A site built largely from leucine, valine and proline offers few side chains for hydrogen bonding, so a binder must fit nonpolar shapes while accommodating nearby glutamates and exposed backbone. The target presenting this site is an MD-2-related lipid-recognition domain-containing protein from Phlebotominae, and the binder is a 63-residue helical minibinder. All structures and binding effects here are computed rather than measured.

Target sequence: MFRYILVGLLAAGISADLMDGITPCPNNVPLPLDVYVYGCDSLPCWVHNGDIVYFEMDFRVERFTQTLKPGVSLILGPLQIPFEIPPEDQDACGGLIGIVRCPLYQDDIARYGLGMKVEAPVSGVTVNLEFWLEDDWGQRVVCYRREQRIDQPRAIGEK

Starting binder: MNLTPAQREQYDIIVEVLELMRKTRDSWTKGMEEQYARIFEHFEKKMKKIGVSDEEIEKLRNQ

In silico complex, binder last:
């Protein structure tokens, strides 16, 4: 299965669609090499409150990294609104996919995956979402921003 | 309360964001309510830091 993914996927055409809408975070934090959001072919991605959003990203670390901790915020004008990540997801090393595991060494490329339930007290709006990973010294090793449309919860029985 | 123009602008923006969120309150799930409470606590700390009175913060909490 993984061999088909490596052979059958020419990265050039697929990565360009989402990466064109990916923007940097402040302070020159490195961007991911690639971002995949399940069910989203182009930005802004559309979800309803109550949905689970699953995403993956490839990233390179610039130095020895023992632990990883995720963070997410919504950016509304000048305000950054932090969102709580559940305790079971706080160890982002546990979210690494494939054979690369923490500790990470300089120039390692790893793939991270996370599923998050959307529970934002806004609906019918597009927001700017900021996601990052922090190392064991609290420094952000990768960060990006993208637009996210969030609609009201689905009606019961609605898909 | 005596805010500088810059502090007044920051306070007004927080109030606007809270109003935007509350407009959809009728459709909130329990999880969205809990998230709003955490966001209010975050904004409460910011408002206290710039000098917004406890009385004004309680007015916002009860809206």

Initially, binder helix 1 lies against target Leu76, Pro78, Leu79, Pro121 and Ser123, while helix 2 mainly covers the target segments Leu79 to Glu84 and Glu119 to Pro121. Each design edits the baseline, meaning the best binder so far, and is compared with it.

Under Y36L, predicted binding to the target is severely impaired. Binder Tyr36, in helix 2, rests on target Pro121, whereas the leucine design cannot be placed with confidence. Aromatic rings stack well on proline, and a shorter, branched side chain may be a poor substitute.

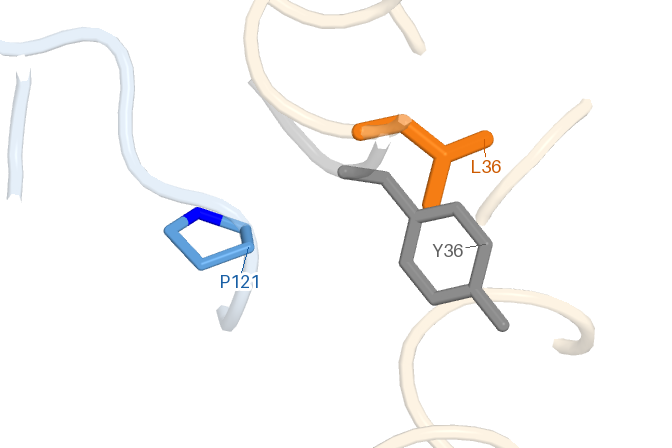
Y36L beside target Pro121, with the old side chain in gray, the new one in orange and the target in blue. Throughout, dashed lines are the polar contacts of just the one model drawn; only those that persist from model to model count as bonds in the text.

Versus the baseline, H42F is predicted to bind better. Both rings at this helix 2 position lie against target Pro82, but the less polar phenylalanine probably suits it better. Binder Met32 also gains contact with target Pro153. The edit is carried forward.

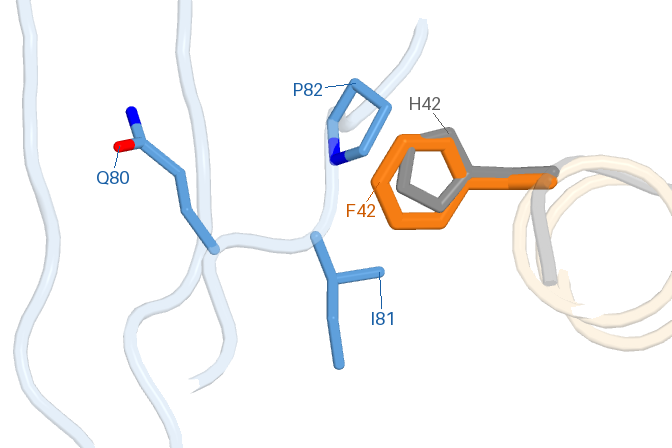
H42F with target Gln80, Ile81 and Pro82.

Given M32Q and E55A, the expected binding is diminished. In helix 2, binder Gln32 keeps target Asn49 and Glu119 and hydrogen-bonds to the Ala120 backbone, but loses packing against Ala120 and Pro153. Binder Thr24 also leaves target Ser123. Position 55, in helix 3, has no lasting target contact in either form. The new bond may not repay the lost packing, although the edits are not separated.

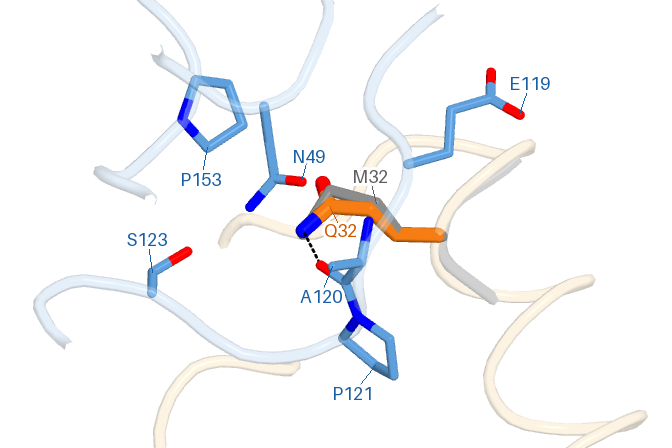
M32Q among target Asn49, Glu119, Ala120 and Pro153.

Engineered into the baseline, T24E tightens modelled binding. In helix 1, Thr24 merely touches target Ser123, whereas Glu24 hydrogen-bonds to its backbone and lies against target Val122, plausibly thanks to its longer reach. Binder Glu9 and Gln10 now meet target Pro78, and Gln10 also meets Leu79, while some helix 2 contacts lapse. T24E joins H42F in the baseline.

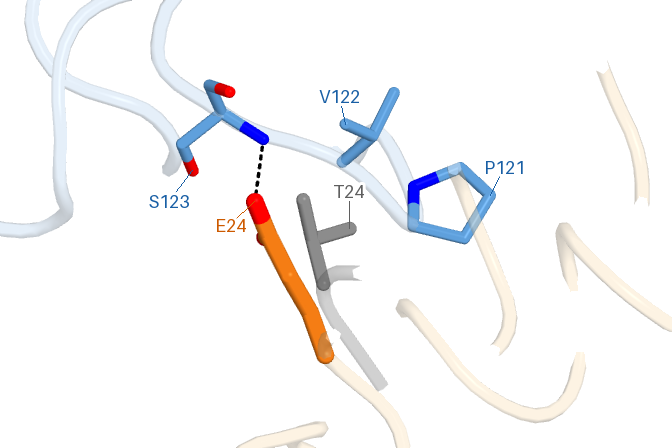
T24E with target Pro121, Val122 and Ser123.

Modelling suggests that, with E9Y, the binder loses affinity. Glutamate and tyrosine at this helix 1 position both touch target Pro78, so the contacts do not explain the loss.

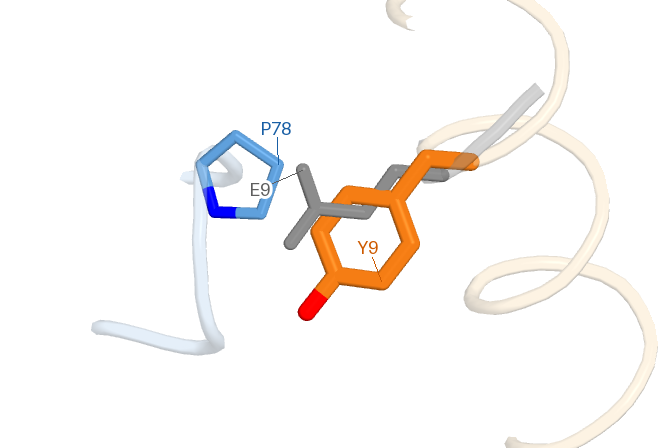
E9Y beside target Pro78.

Under M21L and F43I, computed binding is greatly impaired. In helix 1, binder Met21 spans target Pro121 and Val122, but Leu21 reaches only Pro121. In helix 2, Ile43 just grazes target Ile81, against which Phe43 sits. Binder Glu9 and Gln10 also disengage, and gains that include a salt bridge from binder Arg38 to target Glu84 apparently do not compensate. This design alone cannot apportion the loss.

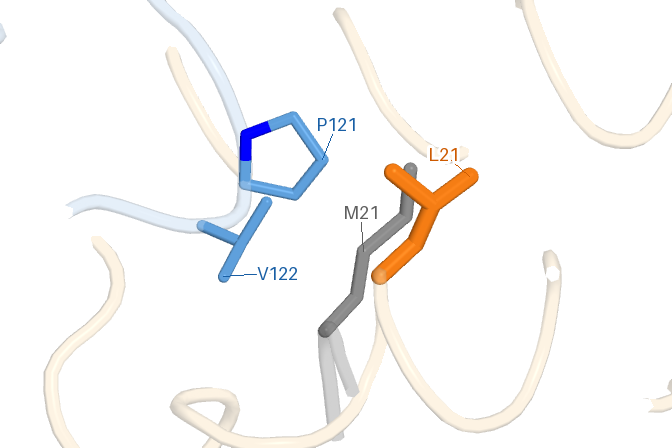
M21L with target Pro121 and Val122.

Compared with the baseline, L20K is predicted to bind about equally well. Either side chain at this helix 1 position contacts target Val122, so the hydrocarbon stem of lysine may stand in for leucine. The baseline keeps Leu20.

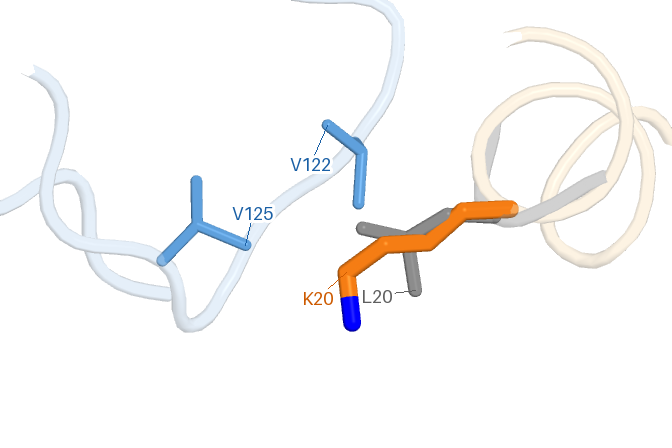
L20K with target Val122 and Val125.

Given E9Y and K46Y, the model expects essentially unaltered binding. Binder position 9 still touches target Pro78, position 46 in helix 2 still touches target Leu79, and binder Gln35 gains target Glu119. Since E9Y alone is unfavorable, K46Y may offset it, but neither edit is retained.

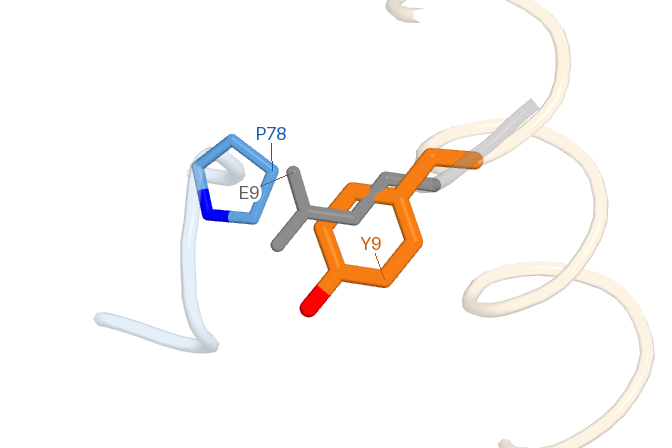
E9Y, from the design that includes K46Y, beside target Pro78.

Introduced alone, M21L greatly loosens predicted binding. Leu21 here keeps both target Pro121 and Val122, yet farther along helix 1, Glu9 and Gln10 leave target Pro78 and Ile14 leaves target Leu79. Helix 2 gains contacts, including the Arg38 salt bridge. The branched side chain may seat the binder differently from flexible methionine, and it could account for the earlier loss alongside F43I.

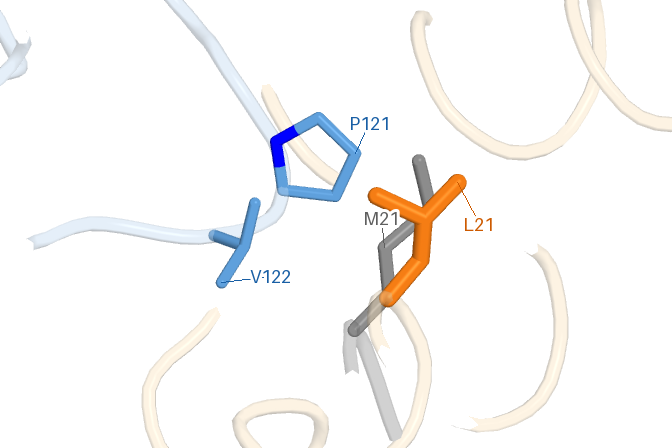
M21L as a single edit, with target Pro121 and Val122.

Modelling suggests that L20A with G31M costs the binder much of its affinity. In the baseline, binder Leu20 contacts target Val122 and Gly31, in helix 2, only brushes target Glu119; the edited binder has no reliable placement. Alanine may remove packing that leucine and lysine both supply, or methionine may crowd the space beside glycine.

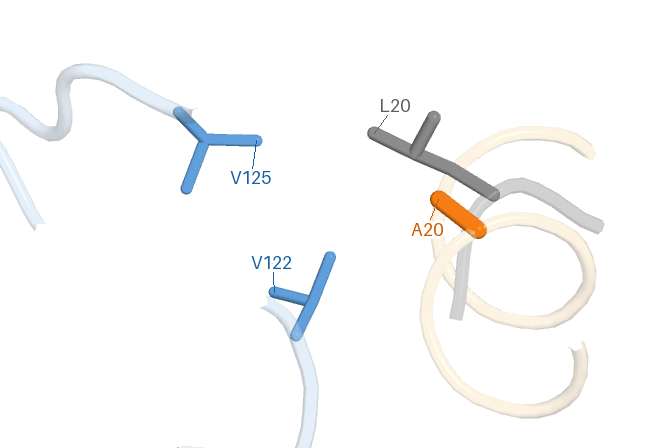
L20A with target Val122 and Val125.

Under M21K and Y36L, predicted binding is sharply impaired. Binder Met21 and Tyr36 both lie on target Pro121, with Met21 also on Val122, and no dependable complex emerges once they are replaced. A charge on this nonpolar patch is probably costly, but Y36L is already damaging in the starting binder, so the share of M21K is unknown.

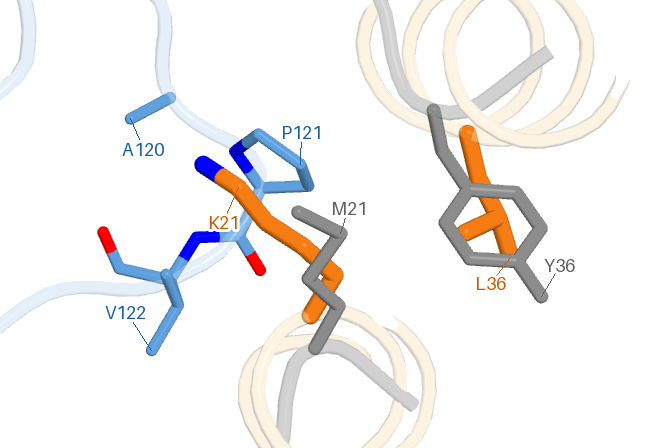
M21K and Y36L laid onto the earlier design's pose, with target Ala120, Pro121 and Val122.

Versus the baseline, the design with Q10R and F43Y is predicted to bind far worse. Binder Gln10 had contacted target Pro78 and Leu79, and Phe43 target Ile81; the new arrangement is too uncertain to read. A charge or a hydroxyl could be poorly accommodated at these nonpolar contacts, though neither edit is isolated.

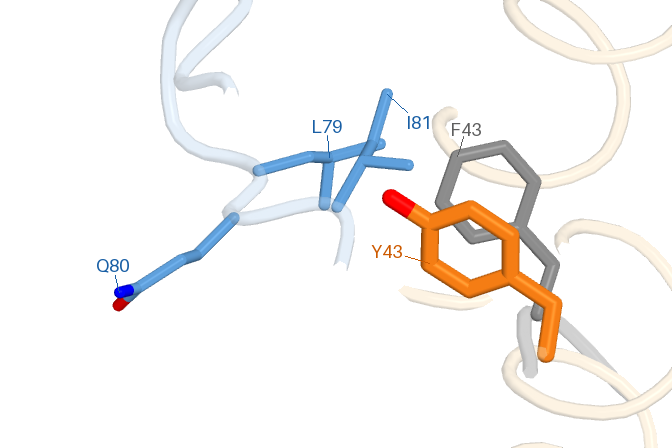
F43Y with target Leu79, Gln80 and Ile81.

Given V17A and R38D, expected binding is much diminished. In helix 1, Val17 rests on target Leu76, which alanine scarcely reaches. In helix 2, Arg38 lightly touches target Glu84, while aspartate makes no lasting contact. Lost nonpolar packing and repulsion between carboxylates are both plausible causes.

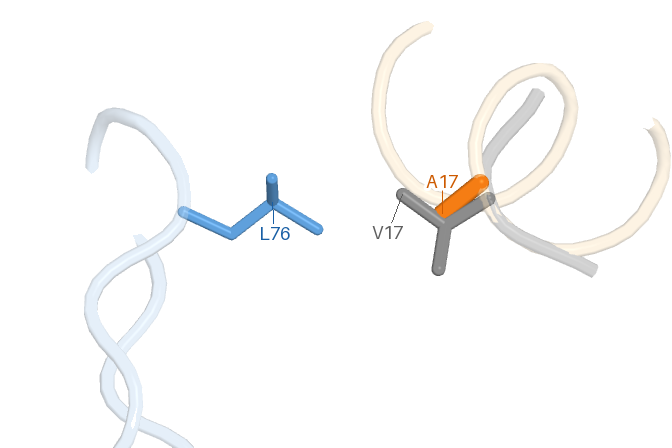
V17A beside target Leu76.

Built into the baseline together, E24G and M32Q greatly loosen computed binding. Binder Gly24 gives up target Val122 and the bond to the Ser123 backbone, while Gln32 again trades packing on target Ala120 for a backbone hydrogen bond. Binder Glu9 and Gln10 disengage as helix 2 gains contacts. Earlier designs suggest that both edits could contribute.

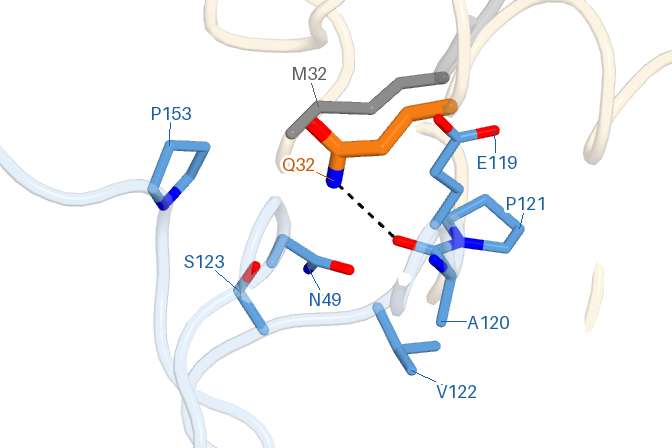
M32Q, from the design that includes E24G, among target Asn49, Glu119, Ala120 and Ser123.

Modelling suggests that, with Q10I and K46E, the binder gains affinity. The partners are unchanged: binder position 10 meets target Pro78 and Leu79, and position 46 meets Leu79. Isoleucine may match this nonpolar surface better than glutamine, but the charge reversal could also matter. Both edits enter the baseline.

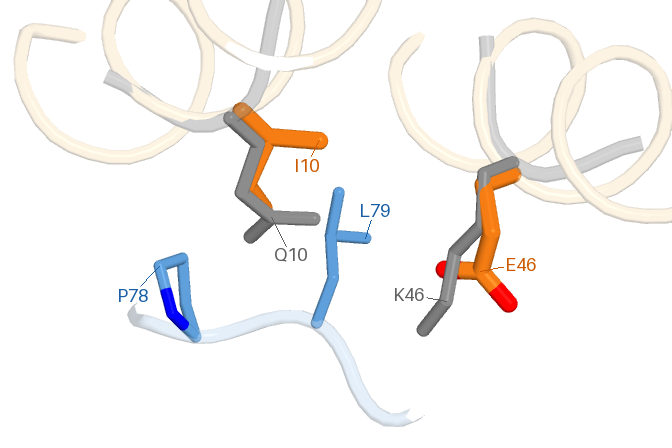
Q10I and K46E with target Pro78 and Leu79.

Under I14D, predicted binding is heavily impaired. Aspartate, like isoleucine at this helix 1 position, touches target Leu79, probably at the cost of stripping water from its charge. Binder Val17 gains that leucine, but Ile10 loses it, Glu9 leaves target Pro78 and Phe42 leaves target Ile81. The baseline keeps Ile14.

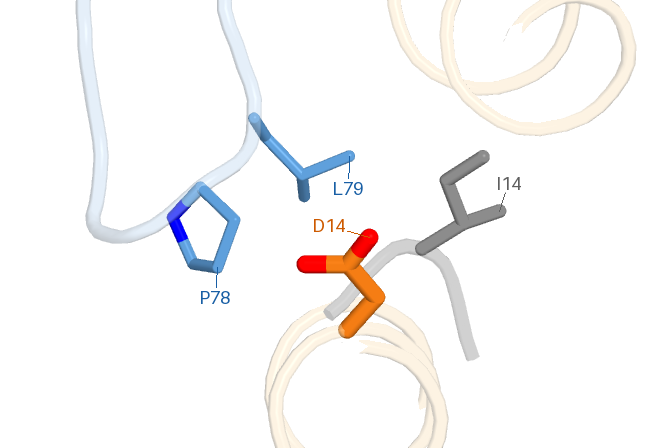
I14D with target Pro78 and Leu79.

The best design overall carries Q10I, T24E, H42F and K46E. It is predicted to bind far better than the starting binder, and its interface is modelled with confidence.

Final binder: MNLTPAQREIYDIIVEVLELMRKERDSWTKGMEEQYARIFEFFEKEMKKIGVSDEEIEKLRNQ

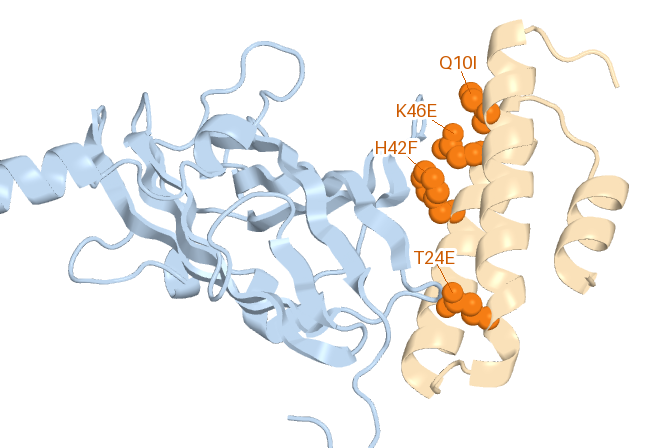
The final complex, with the target in pale blue, the binder in pale orange and side chains that differ from the start as orange spheres.

The predictions favor a binder that covers the target's proline-containing patches with closely fitting nonpolar side chains. Around target Pro121 and Val122, they favor methionine at binder position 21 and tyrosine at 36, accompanied by Trp28, Ile39 and a long side chain at 20, where leucine and lysine both serve. Glutamate at 24 reaches the target Ser123 backbone, and binder Met32 covers target Ala120. Target Pro78 and Leu79 are met by isoleucines at binder positions 10, 13 and 14, with Glu46 alongside, although Ile10 and Glu46 are supported only as a pair. Phenylalanines at 42 and 43 cover target Ile81 and Pro82.

The predictions most clearly disfavor leucine at 21 or 36, aspartate at 14 and, on its own, tyrosine at 9. Paired edits also caution against shrinking positions 17, 20 or 24 and against replacing Met32 or Phe43. An added hydrogen bond or salt bridge is no assurance of better predicted binding when nonpolar packing is lost with it.